User: How does a binder cover a site that mixes exposed isoleucines and prolines with acidic side chains and histidines? The target is a DUF4160 domain-containing protein from Pseudomonadota, and the binder is a nanobody.

Target: MPTLLKIKGYRFYFHSNELGEPPHVHVDKDGRSAKFWLESVTVARNHHLTSLELREIGRIISSHRIDFIGRWHEHFDSH

Starting nanobody: EVQLVESGGGLVQAGGSLRLSCVASGIDMSEMYVAWYRQPPGNERDWVATILGDASVYADSVKGRFTVSRDNAKNTLYLQMNSLEPEDTATYYCWDFRRRIWGQGTLVTVSS

Reply: It has to cover the nonpolar patches without leaving buried polar groups unpartnered. All structures and binding outcomes here are computed, not measured. Numbering is sequential along each chain, not an antibody scheme, and residues are the binder's unless marked as the target's.

User: Ala55 in CDR2 rests against target Ile66. Does A55G weaken or strengthen the grip?

Reply: Neither, the predicted grip is essentially unchanged, so Ala55 stays. Glycine makes no lasting contact, but a new salt bridge from Asp54 to target Arg65 may compensate.

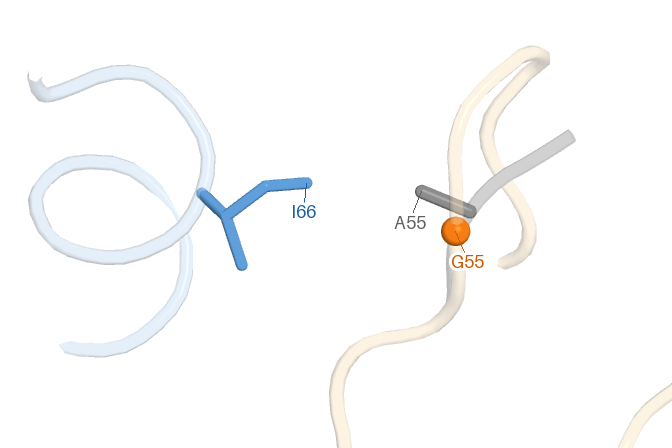
A55G beside target Ile66, with the old side chain gray, the new orange and target residues blue. These views use one predicted model apiece and draw its polar contacts as dashes; the text goes by what most predictions agree on, which may be fewer bonds.

User: Val57 also meets target Ile66. True or false: V57Q would outperform the working design.

Reply: False, it is predicted to underperform badly. No reliable bound arrangement emerges, perhaps because a longer, polar side chain suits this nonpolar patch poorly.

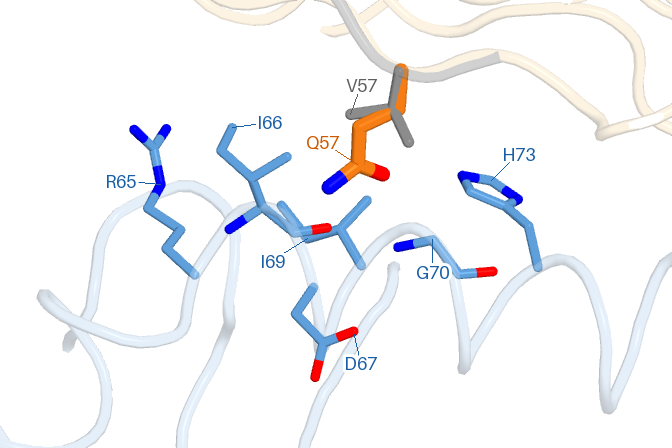
V57Q laid onto the earlier pose, near target Ile66, Ile69 and Gly70.

User: Tyr33 in CDR1 lies against target Pro23 and Glu39. Does Y33F make the association less stable?

Reply: No, the modelled association becomes more stable, and Y33F enters the working design. The ring keeps both contacts, Leu52 trades target Ile69 for Glu39 and Arg65, and Val57 gains target Gly70. Without its hydroxyl, the ring may be easier to bury.

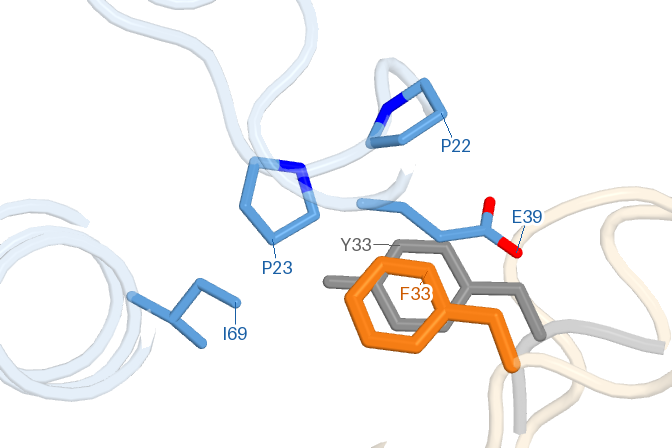
Y33F with target Pro22, Pro23, Glu39 and Ile69.

User: Met32 has no lasting target contact, and Ser56 grazes target Ile66. Would M32A+S56T mature affinity?

Reply: Yes, predicted affinity improves, and both changes carry forward. Neither residue gains a contact, though Trp47 now reaches target Gly70. The contacts do not reveal which change helps.

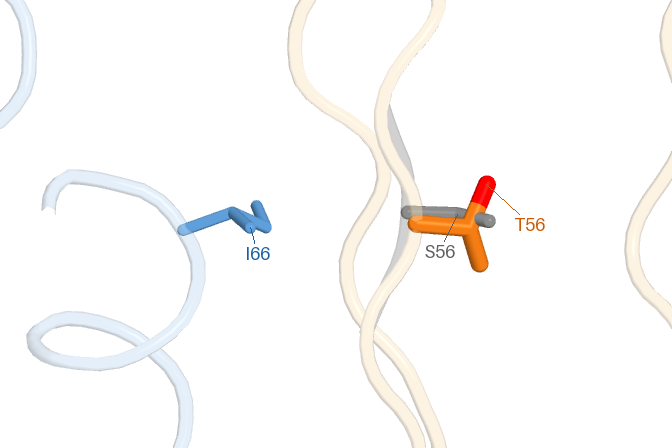
S56T beside target Ile66.

User: Phe33 now touches target Pro23, Glu39 and Ile69. Does the reversal F33Y retain, exceed or fall short of the working design's binding?

Reply: It falls short in the prediction. Tyrosine keeps only target Glu39, again suggesting that the hydroxyl hinders the ring's fit.

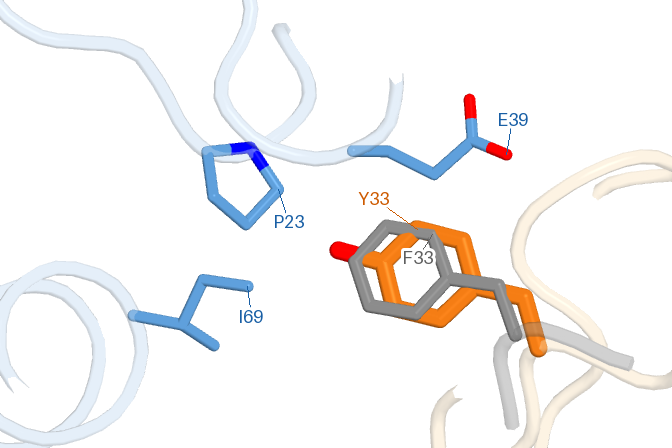
F33Y with target Pro23, Glu39 and Ile69.

User: Phe97 in CDR3 sits against target Pro23 and His73. Can I order F97E without worrying about losing binding?

Reply: Binding is expected to improve, and F97E joins the working design. Glu97 and Tyr37 both gain hydrogen bonds to target His73, while Thr50 meets target Ile69. The histidine seems better served by polar partners than by an aromatic cover.

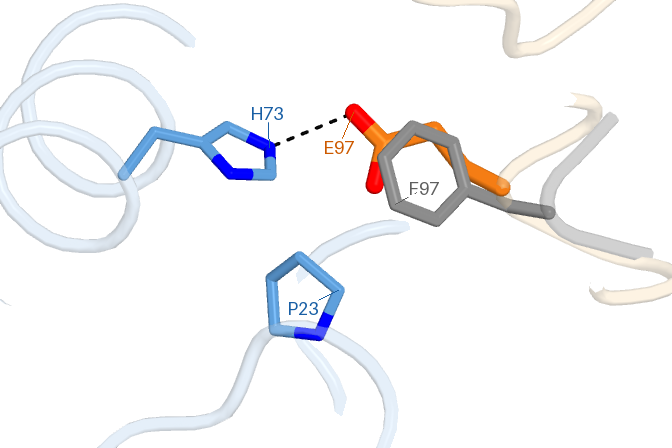
F97E with target Pro23 and His73.

User: Leu52 contacts target Glu39 and Arg65, and Arg98 forms a salt bridge with that glutamate. Does L52V+R98Q weaken or strengthen the grip?

Reply: It weakens the predicted grip. Val52 keeps only target Arg65, and Gln98 merely brushes target Pro22 and Glu39. Shorter reach, the missing charge pair or both could be responsible.

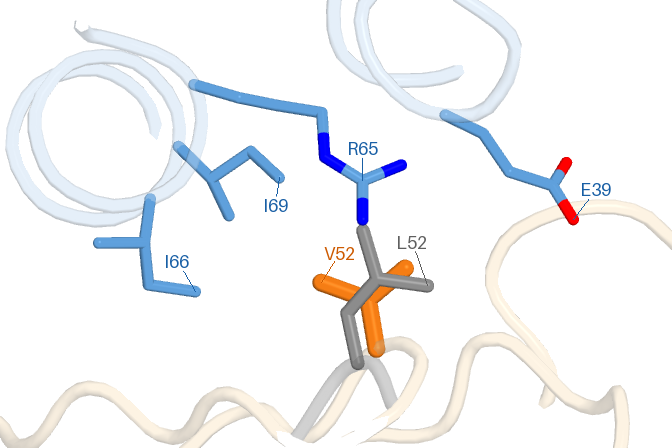
L52V with target Glu39, Arg65, Ile66 and Ile69.

User: True or false: L52R, replacing that leucine between target Glu39 and Arg65, would outperform the working design.

Reply: False, computed binding is far worse. The complex cannot be placed with confidence; arginine may crowd the space or be repelled by target Arg65.

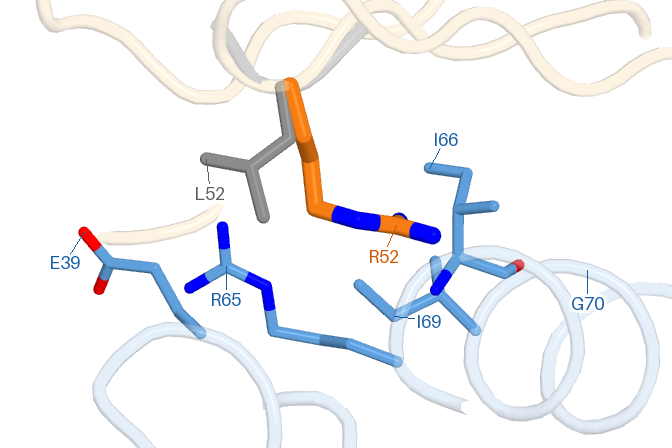
L52R laid onto the earlier pose, near target Glu39 and Arg65.

User: Arg100 hydrogen-bonds to the backbone of target Gly20 and lies along Glu21 and Pro22. Does changing it together with the same leucine, as L52I+R100I, make the association less stable?

Reply: Yes, it is predicted to be less stable. Ile52 keeps leucine's contacts and adds target Ile69, whereas Ile100 only skims target Gly20. The lost hold on that loop is the likelier cause.

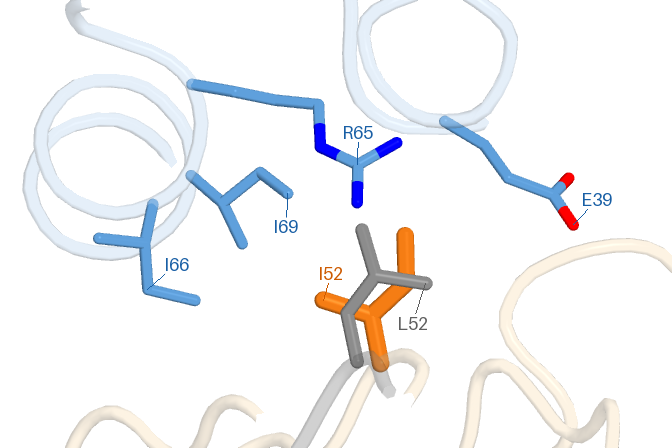
L52I with target Glu39, Arg65, Ile66 and Ile69.

User: Thr56 only grazes target Ile66. Would pairing the same leucine change with its reversal, L52I+T56S, mature affinity?

Reply: No, predicted affinity stays flat, so neither is kept. Both positions preserve their contacts. Isoleucine appears tolerated at 52, which further implicates R100I in the previous trial.

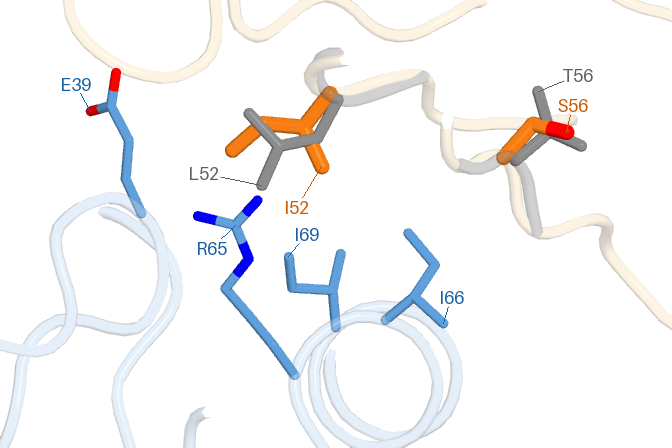
L52I+T56S with target Glu39, Arg65, Ile66 and Ile69.

User: Thr50 touches target Ile69 and hydrogen-bonds to target His73, while Arg98 pairs with target Glu39. Does T50Y+R98I retain, exceed or fall short of current binding?

Reply: It is predicted to fall far short, with no dependable binding geometry. Tyrosine may be too bulky, and isoleucine cannot form the salt bridge, but this trial cannot separate the two.

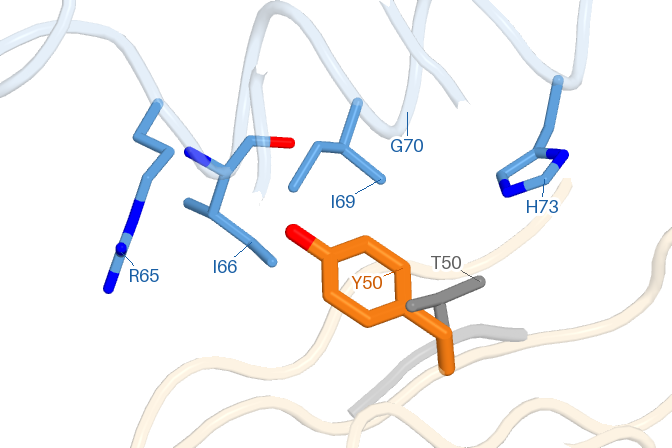
T50Y laid onto the earlier pose, near target Ile69 and His73.

User: Ala59 just reaches target Glu74. Can I order A59H without losing binding?

Reply: Yes, binding is expected to hold steady, though the working design keeps alanine. Histidine makes fuller contact with target Glu74, but Asp60 loses its backbone hydrogen bond to that residue, possibly cancelling any gain.

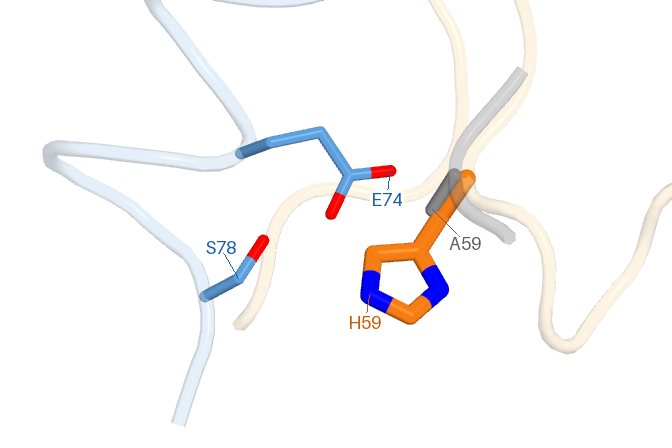
A59H with target Glu74 and Ser78.

User: Does trimming that lightly engaged alanine with A59G weaken or strengthen the grip?

Reply: Neither, the modelled grip is about the same, and Ala59 stays. Glycine still brushes target Glu74, so the methyl group probably contributes little.

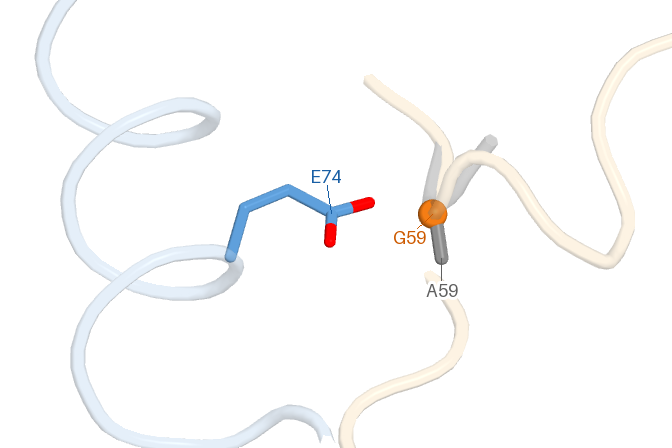
A59G beside target Glu74.

User: Phe33 spans target Pro23, Glu39 and Ile69. True or false: F33L would outperform it.

Reply: False, it is predicted to underperform by a wide margin. Leucine misses target Pro23, and target Glu39 loses both its Leu52 contact and its Arg98 salt bridge. The flat ring may help organize its neighbours.

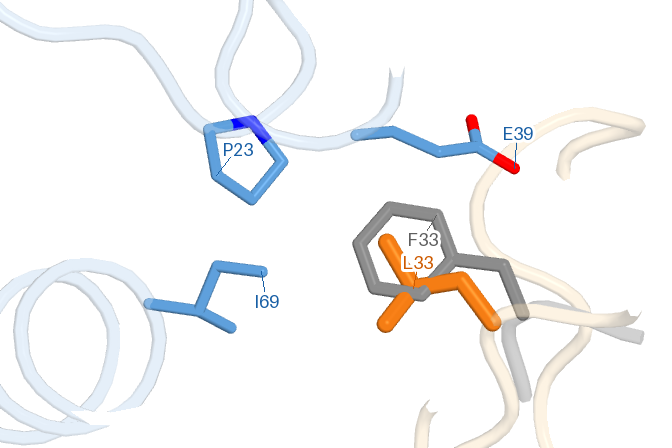
F33L with target Pro23, Glu39 and Ile69.

User: Asp28 makes no persistent target contact. Does D28P+F33N, which removes that same ring, make the association less stable?

Reply: Yes, computed stability drops. Pro28 stays out of contact, while Asn33 hydrogen-bonds to target Glu39 but gives up Pro23 and Ile69. Lost nonpolar contact is a plausible cause, though proline could also alter CDR1.

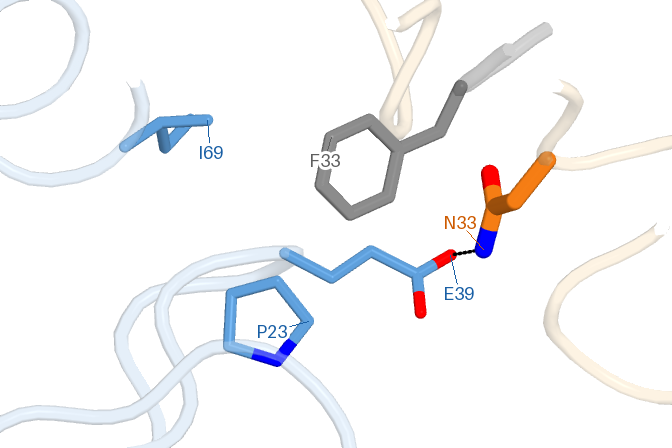
F33N with target Pro23, Glu39 and Ile69.

User: Thr56 sits at the fringe of target Ile66. Would T56K be affinity-maturing?

Reply: No, modelled affinity stays flat, and Thr56 remains. Lysine makes the same glancing contact, suggesting a tolerant edge position.

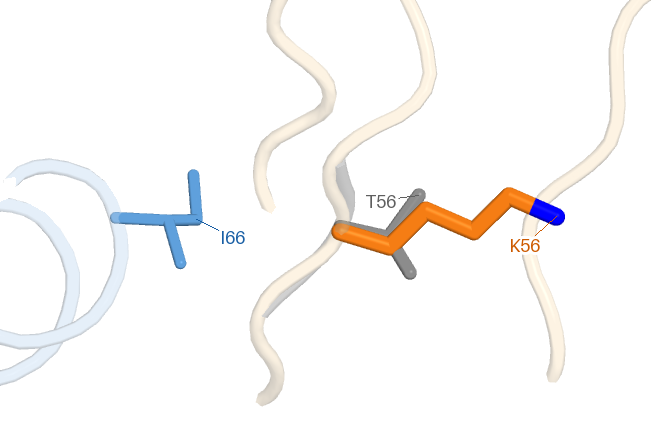
T56K beside target Ile66.

User: Phe33 covers target Pro23, Glu39 and Ile69, and Glu97 hydrogen-bonds to target His73. Does F33Y+E97H retain, exceed or fall short of that binding?

Reply: Predicted binding falls short. Tyr33 holds only target Glu39, and His97 scarcely reaches target His73. F33Y is unfavorable alone, so the share due to E97H is unclear.

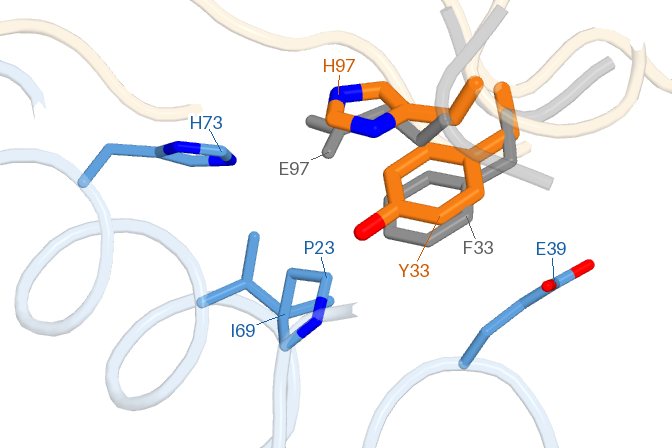
F33Y+E97H with target Pro23, Glu39, Ile69 and His73.

User: Can I order E97I, replacing only that partner of target His73, without losing binding?

Reply: No, binding is expected to drop sharply. Isoleucine only grazes target Pro23 and His73, apparently supplying neither glutamate's hydrogen bond nor phenylalanine's broad contact.

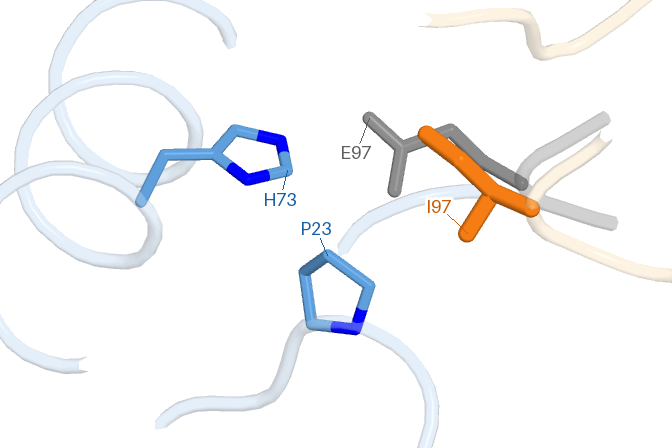
E97I with target Pro23 and His73.

User: Arg98 both lies against target Glu39 and pairs with its charge. Does R98F weaken or strengthen the grip?

Reply: It greatly weakens the predicted grip. Phenylalanine still touches the glutamate but forms no salt bridge, suggesting that contact alone cannot replace the charge.

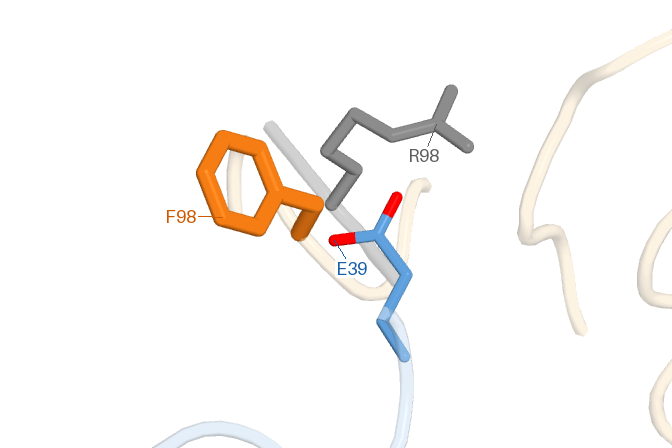
R98F beside target Glu39.

User: Which design comes out best overall?

Reply: The working design carrying M32A+Y33F+S56T+F97E. It is predicted to bind far better than the start, with a confidently modelled interface.

Its sequence: EVQLVESGGGLVQAGGSLRLSCVASGIDMSEAFVAWYRQPPGNERDWVATILGDATVYADSVKGRFTVSRDNAKNTLYLQMNSLEPEDTATYYCWDERRRIWGQGTLVTVSS

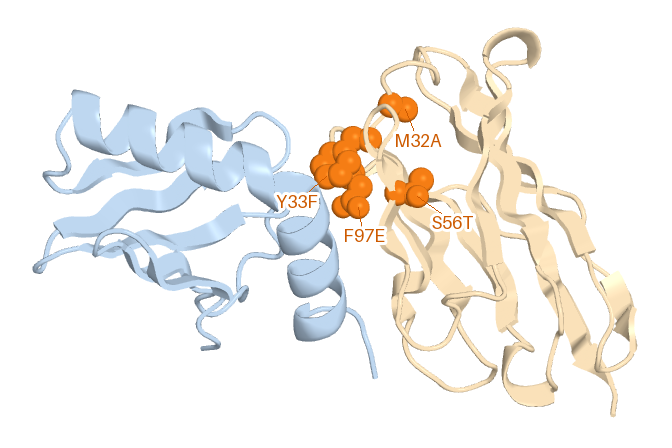
The final complex, with the target pale blue, the binder pale orange and side chains that differ from the start as orange spheres.

User: What does this target want from a binder?

Reply: The predictions favor phenylalanine at 33 over target Pro23, Glu39 and Ile69, glutamate at 97 to hydrogen-bond with target His73, and arginine at 98 to pair with target Glu39. They also favor aliphatic side chains against the target helix: leucine or isoleucine at 52 and valine at 57. Small, polar Thr50 and loop-binding Arg100 look worth keeping, though that evidence comes from paired changes.

Framework residues Tyr37, Glu44, Asp46 and Trp47 hold the target's C-terminal stretch, including Asp77 and His79, but no trial tests them. Positions 55, 56 and 59 tolerate the replacements tried. The predictions argue against adding a hydroxyl or removing the ring at 33, and against arginine at 52, glutamine at 57, isoleucine at 97 or an uncharged residue at 98.